The target was an Asp23/Gls24 family envelope stress response protein from a Chloroflexota bacterium, or possibly one domain of that protein. Its binding site consisted of an exposed strand edge, the helix beside it and the neighbouring loops.

Target sequence: MTTELDPRTDLDAEAEHDAIVVDTEPAGPPALAPVELTVGQAVIAEVVRQTALEIPEVLKVARRGPPWRAALAGPPVIVRVRPEGVELELRIIARPGADLVAAGRHVRNAVGLAVERLLGLQVRSVTVLVDGVGG

Starting design, a 78-residue minibinder: SNMDNVPFTFIIRVTGDGLVVELYRIQRGDEVTYTVIMSRGDEVEVKPISEAAHDDLARRMIRREPIEEIYAAALAAQ

Predicted structure:
Amino acid sequence: MTTELDPRTDLDAEAEHDAIVVDTEPAGPPALAPVELTVGQAVIAEVVRQTALEIPEVLKVARRGPPWRAALAGPPVIVRVRPEGVELELRIIARPGADLVAAGRHVRNAVGLAVERLLGLQVRSVTVLVDGVGG
Amino acid sequence: SNMDNVPFTFIIRVTGDGLVVELYRIQRGDEVTYTVIMSRGDEVEVKPISEAAHDDLARRMIRREPIEEIYAAALAAQ
């Protein structure tokens, strides 16, 4: 649950009520997310992406397929801000011959530690999806 | 490391010819579970599998075995 709403920035007044429901992207024109929250998530996602790319077993941080697929299914790094910390999800393409389970563990460790040490955020969960092997 | 206690979901996904096989390794603390999800069009099957079956399927995936063979192996996996 995103609870860092500024009382003077009231984009959806009911957003901090019963904390159960956070404004989401509606089917119509998207409701604006608070600008500060969106920028924070983008920074976290970039740290995750850069860190994952340092792992030898990782070829790319990307979805398999054409670039426009992200418009339908979302970006390869997703950050969810919760009261207890952040949840991280990322998609990678692994190098051929990688030990995939070990690669997943290495990615989890590196991105989790980077977010905690560089950004001071508590990591609540990590999901790593290998969406392909090789170029 | 401190990340060992963080809930961790690891997924390998392969697709082709209208088939999808997704191989899950889910760790929560000291518990690790393995699940395979097999899709053919709109038909979906989900089942728990052993670590050995998970590792065999992962090996087939890294070797880029034909999707039909991976799907058949996933159906037979225990």

All the structures described here were computer models, and every effect on binding was calculated rather than measured.

In the starting model, the binder's first strand paired with the target's strand from Val126 to Val130 through backbone hydrogen bonds. The binder's N-terminal loop lay against the target helix around Arg108 to Glu116, while its own helix reached the target loops near Pro96 and Val133. Each step made one replacement in the reference, meaning the best design so far, and compared the variant with it.

Step 1 was I11L, in the binder's first strand. Ile11 formed backbone hydrogen bonds with the target's Val128 and Val130 and rested against Leu129. For this variant, the interface was predicted to be far weaker. No reliable binding arrangement emerged. Isoleucine branches at its beta carbon, which favors an extended backbone, so the equally large leucine may have supported the strand pairing less well.

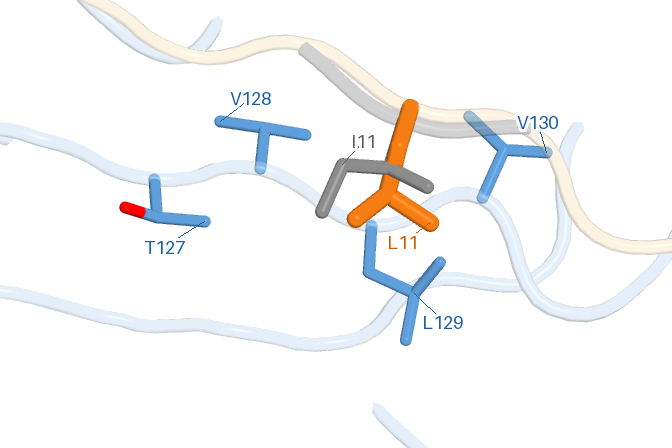
I11L overlaid on the reference pose near target Val128, Leu129 and Val130, with the old side chain gray, the new one orange and target residues blue. These views use one predicted model apiece and draw its polar contacts as dashes; the text goes by what most predictions agree on, which may be fewer bonds.

Step 2, F10M, changed the adjacent strand position, where Phe10 lay among the target's Leu100, Val101, Gly104, Val128 and Val130. The variant was expected to leave the binder less able to bind. Met10 kept the helix contacts but lost both strand valines, and the binder's Ser1 gained a hydrogen bond to target Glu116. A flexible methionine may have been a poor shape for this hydrophobic groove.

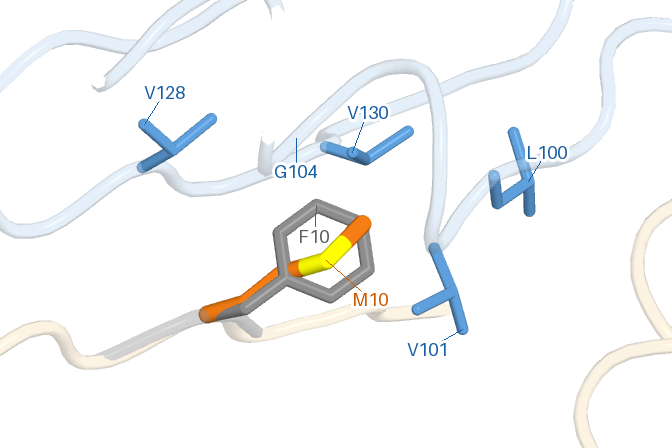
F10M with target Leu100, Val101, Gly104, Val128 and Val130.

Step 3 tried M3I in the N-terminal loop, where Met3 lay along the target helix at Asn109, Gly112, Leu113 and Glu116. With isoleucine in the binder, predicted affinity fell sharply. Ile3 touched Arg108, Asn109 and Gly112 but no longer reached Leu113 or Glu116. The shorter, branched side chain probably could not stretch along the helix as methionine did.

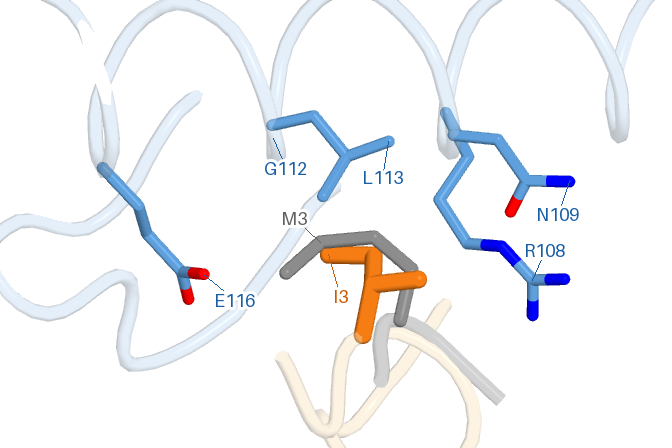
M3I with target Arg108, Asn109, Gly112, Leu113 and Glu116.

Step 4 was F8W. The binder's Phe8 sat between the target's helix and strand, touching Gly104, Arg105, Arg108, Val126 and Val128. The modelled interface bound far worse. The binder adopted a different pose, in which Trp8 met the target's Pro7 instead. Glycine leaves a hollow on a helix surface, and this one probably had room for a phenyl ring but not for the larger indole.

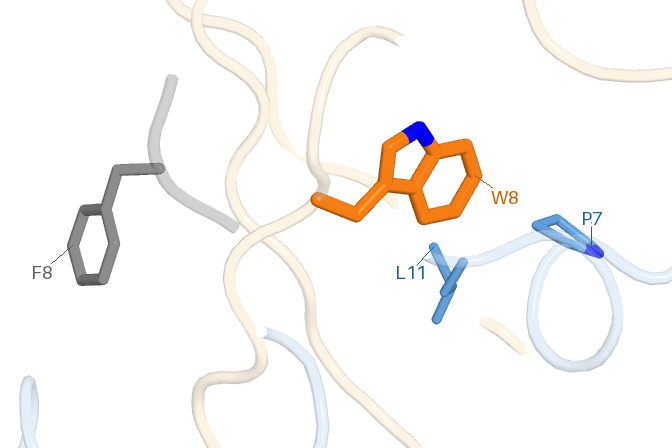
F8W near target Pro7 and Leu11, with the earlier binder overlaid on the variant's pose.

Step 5, R64A, shortened a binder loop residue that only grazed the target's Pro96, Val133, Gly134 and Gly135. The variant was predicted to be about as able to bind as the reference. Ala64 made no lasting contact, and the binder's Ile62 lost touch with target Pro96, Gly97 and Val133. These peripheral contacts apparently contributed little. The reference kept its arginine.

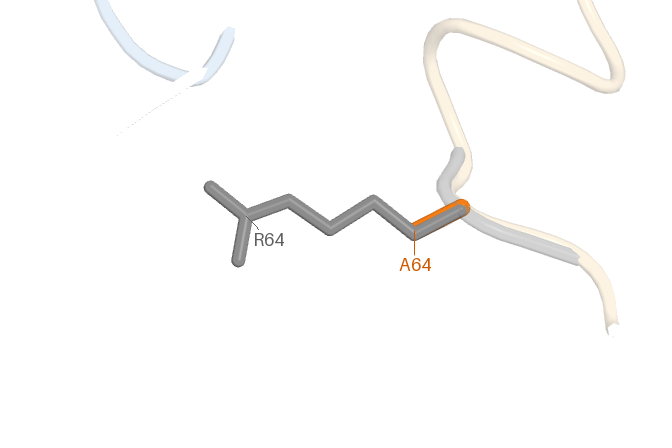
R64A, with no target residue near enough to be drawn.

Step 6, F8Y, added a hydroxyl to the binder ring lodged between the target's Gly104, Arg105, Arg108 and the strand valines. Computed affinity dropped steeply, and the complex could not be modelled with confidence. A buried hydroxyl needs both space and a hydrogen-bond partner, and this pocket may have lacked either.

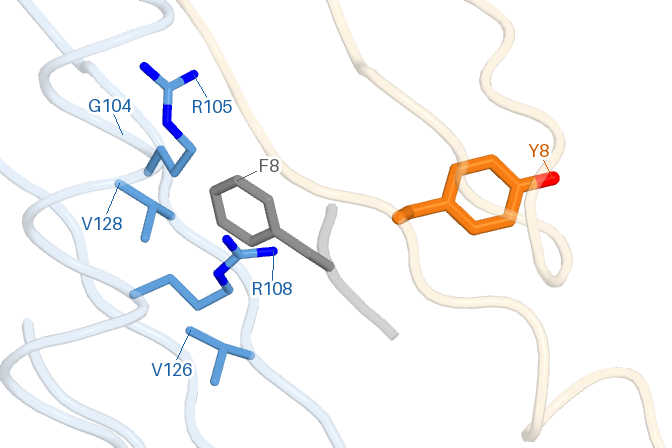
F8Y overlaid on the reference pose, with target Gly104, Arg105, Arg108, Val126 and Val128.

Step 7 made the replacement D4E in the binder's N-terminal loop, where Asp4 formed a salt bridge with target Arg108. The interface was predicted to bind much as before. Glu4 retained the negative charge but only brushed Arg108, which suggested that a well-formed salt bridge was not essential here. Asp4 stayed in the reference.

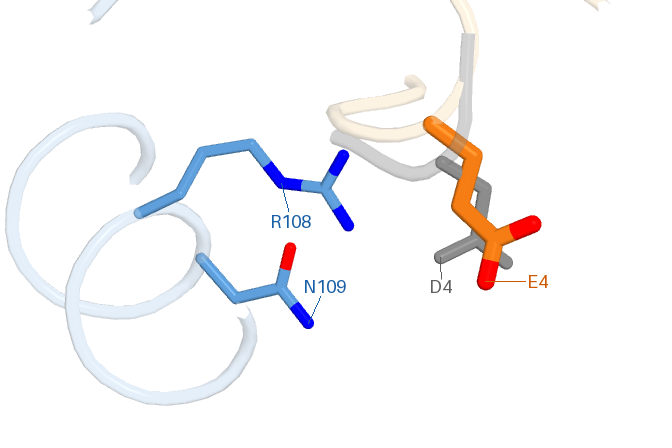
D4E with target Arg108 and Asn109.

Step 8, D4P, put proline in place of the same partner of target Arg108. This was expected to leave the binder less able to bind. Pro4 made only glancing contact with Arg108, and the binder's Met3 slipped away from target Glu116. Since glutamate had given up the bridge without evident cost, the likelier causes were the complete loss of charge or proline's constraint on the loop.

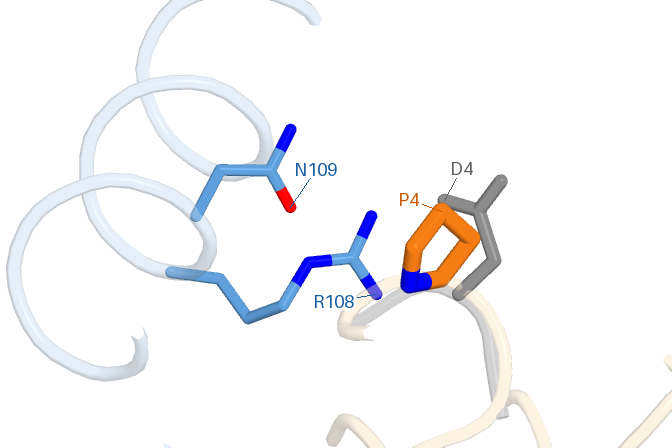
D4P with target Arg108 and Asn109.

Step 9, R13E, reversed a charge in the binder's first strand. Arg13 formed a salt bridge with the target's Asp131, lay against Leu129 and made a backbone hydrogen bond with Val130, though it was also near the positive Arg63 and Arg91. With glutamate there, predicted affinity fell greatly. Glu13 kept the backbone bond but lost Leu129 and placed a negative charge beside Asp131. Elsewhere, the binder's Arg64 gained a hydrogen bond to the backbone of target Gly134, and Ile62 left target Pro96. Pairing with Asp131 seemed to matter more than avoiding the nearby arginines.

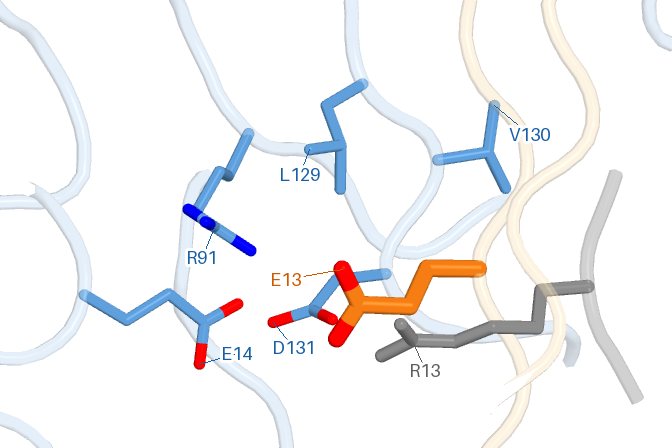
R13E with target Glu14, Arg91, Leu129, Val130 and Asp131.

Step 10, F8A, removed the binder ring that touched the target's Gly104, Arg105, Arg108, Val126 and Val128. The interface was computed to be much weaker, and no dependable pose was found. Alanine presumably left the pocket empty. Together with tryptophan and tyrosine, it pointed to a site that needed filling but tolerated little beyond phenylalanine.

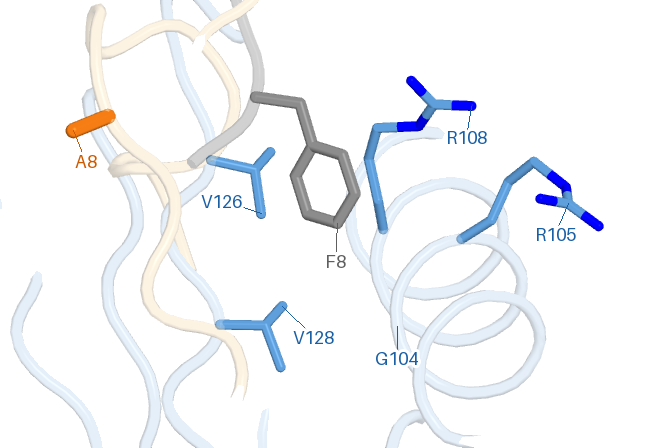
F8A overlaid on the reference pose, with target Gly104, Arg105, Arg108, Val126 and Val128.

Step 11 was V6P, in the loop leading into the binder's first strand, where Val6 rested on target Ser125. The variant was predicted to be far less able to bind, and its placement on the target was uncertain. Two consecutive prolines may have distorted the backbone just where the binder's Pro7 hydrogen-bonded to target Val126.

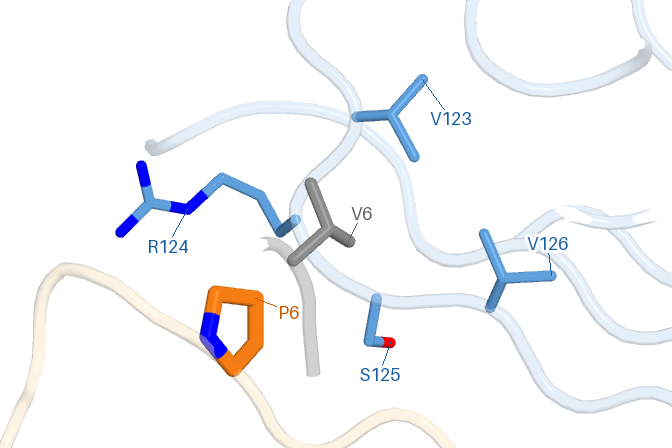
V6P overlaid on the reference pose, with target Val123, Arg124, Ser125 and Val126.

Step 12, M3L, returned to the binder methionine that spanned the target's Asn109, Gly112, Leu113 and Glu116. Modelled affinity fell, though less than with isoleucine. Leu3 held the first three contacts and lost Glu116. The order of methionine, leucine and isoleucine matched how far each extended along the helix, suggesting that reach mattered here.

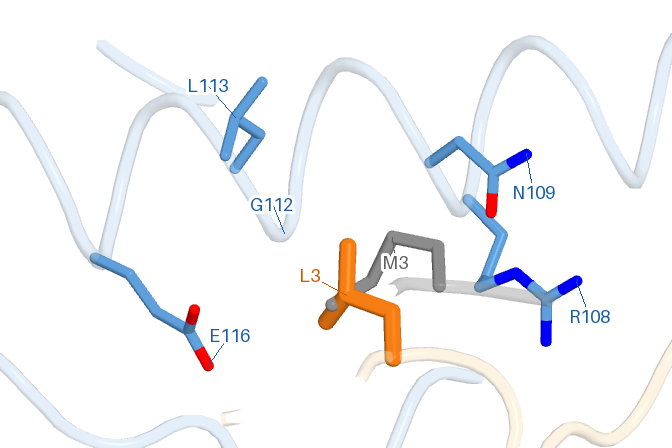
M3L with target Arg108, Asn109, Gly112, Leu113 and Glu116.

Step 13 tried I12Y in the binder's first strand, where Ile12 nestled against the target's Leu100 and Val130. The predicted interface bound far worse. Tyr12 kept both contacts and added Val133, while the binder's Ile62 lost target Pro96, Gly97 and Val133. Those same losses had been harmless in step 5, so crowding by the ring, or the loss of a beta-branched strand residue, was a more plausible cause.

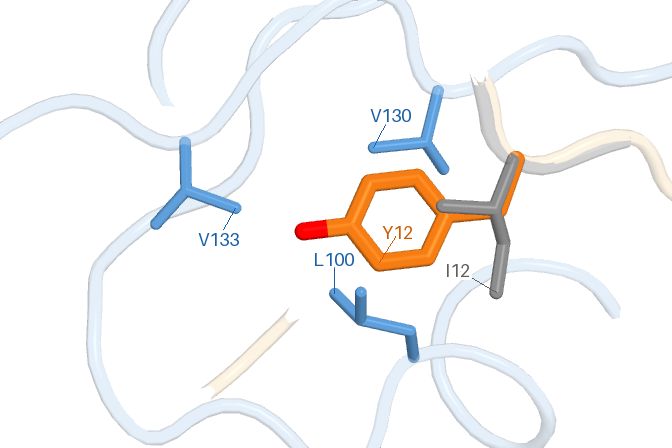
I12Y with target Leu100, Val130 and Val133, the earlier binder overlaid on the variant's pose.

Step 14, R13H, again replaced the binder arginine that engaged the target's Leu129, Val130 and Asp131. The variant was expected to be much less able to bind. His13 touched Leu129 and hydrogen-bonded to Asp131, but the salt bridge and the backbone bond to Val130 were gone. The binder's Ile12 also lost target Val130, and Ile62 lost Pro96 and Gly97. As with glutamate, the result suggested a need for a long, positively charged side chain.

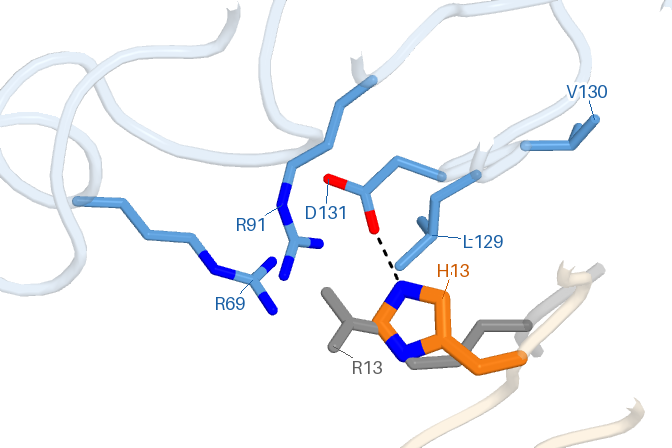
R13H with target Arg69, Arg91, Leu129, Val130 and Asp131.

Step 15 was I11S, at the binder residue that paired with the target's Val128 and Val130 and covered Leu129. With serine in place, predicted affinity fell steeply, and no trustworthy pose resulted. Serine offers neither hydrophobic bulk nor beta branching. Because leucine had also fared badly, hydrophobicity alone seemed insufficient at this position.

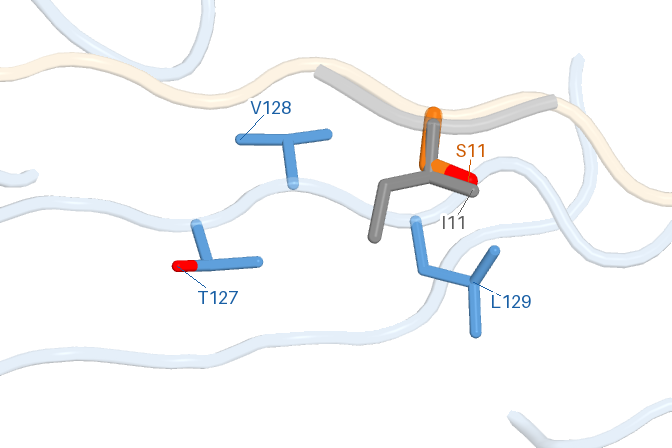
I11S overlaid on the reference pose, with target Thr127, Val128 and Leu129.

Step 16, F10L, revisited the binder ring surrounded by the target's Leu100, Val101, Gly104, Val128 and Val130. For this variant, the interface was predicted to bind better, and it became the reference. Leu10 touched only Val101 and Val128, so the contacts alone did not explain the gain. Compact leucine may have fitted the groove with less strain than phenylalanine, while being less flexible than methionine.

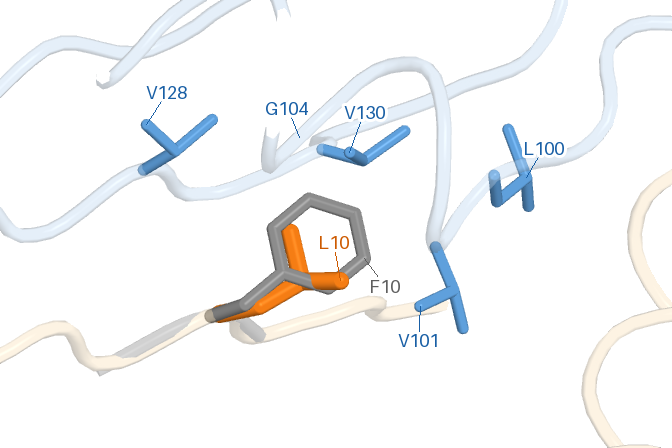
F10L with target Leu100, Val101, Gly104, Val128 and Val130, the earlier binder overlaid on the variant's pose.

Step 17 added I62A to the reference that now carried Leu10. In it, Ile62 of the binder's helix touched the target's Pro96, Gly97, Ala98, Leu100 and Val133. The replacement was expected to leave the binder better able to bind, and it too was carried forward. Ala62 stayed against Gly97 and Leu100 and gained a backbone hydrogen bond with Gly97. The binder's Arg64 settled on target Pro96, while its Arg25 left target Val101. The smaller side chain probably let the two backbones approach closely enough to bond.

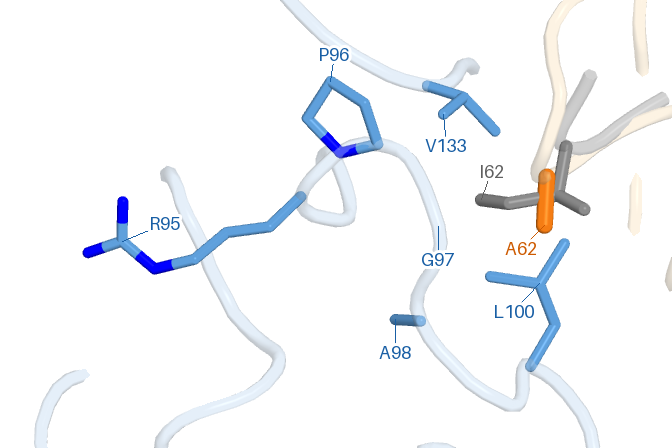
I62A with target Arg95, Pro96, Gly97, Ala98, Leu100 and Val133.

Step 18 was T9V, in the binder's first strand. Thr9 made backbone hydrogen bonds with the target's Val126 and Val128 and lay against Thr127. With valine there, computed affinity held roughly steady. Val9 preserved all these interactions, although the binder's Pro7 lost contact with target Ser125. The two side chains share a beta-branched shape, so the hydroxyl seemed dispensable. The reference retained Thr9.

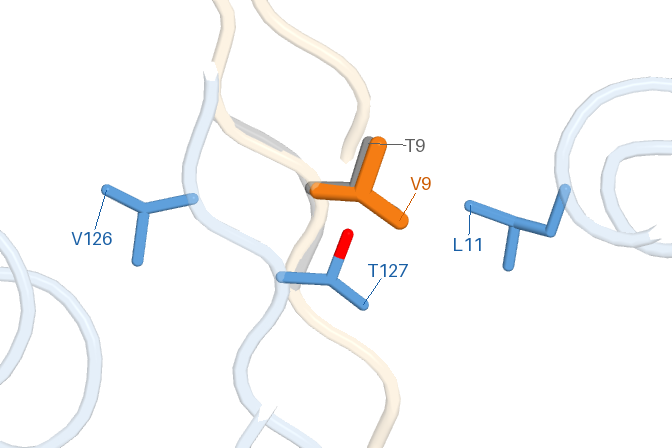
T9V with target Leu11, Val126 and Thr127, the earlier binder overlaid on the variant's pose.

The best design overall therefore carried F10L and I62A. It was predicted to bind far better than the starting design, and its interface was modelled with confidence.

Final design: SNMDNVPFTLIIRVTGDGLVVELYRIQRGDEVTYTVIMSRGDEVEVKPISEAAHDDLARRMARREPIEEIYAAALAAQ

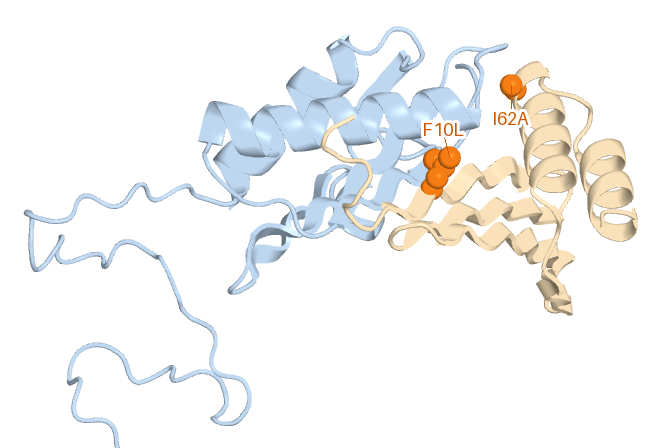
The final complex, with the target pale blue, the binder pale orange and the side chains that differ from the start shown as orange spheres.

For this target, the predictions favored a binder strand paired with the edge from Val126 to Val130 and carrying closely fitted side chains. Along that binder strand, they favored phenylalanine at position 8 in the pocket by target Gly104, threonine or valine at 9, and leucine at 10 against target Val101 and Val128. Isoleucine was preferred at 11 and 12, and arginine at 13, opposite target Asp131. Outside the strand, they favored methionine at binder position 3 to reach along the target helix, an acidic residue at 4, and a small residue at 62 that allowed a backbone bond to target Gly97.

The predictions weighed against proline at binder positions 4 and 6, branched residues at 3, and a larger ring or a much smaller side chain at 8. They also disfavored methionine at 10, leucine or serine at 11, tyrosine at 12 and loss of the positive charge at 13, whereas the side chain at 64 appeared to matter little. Both predicted gains came from smaller hydrophobic residues, suggesting that fit counted for more than bulk at positions 10 and 62.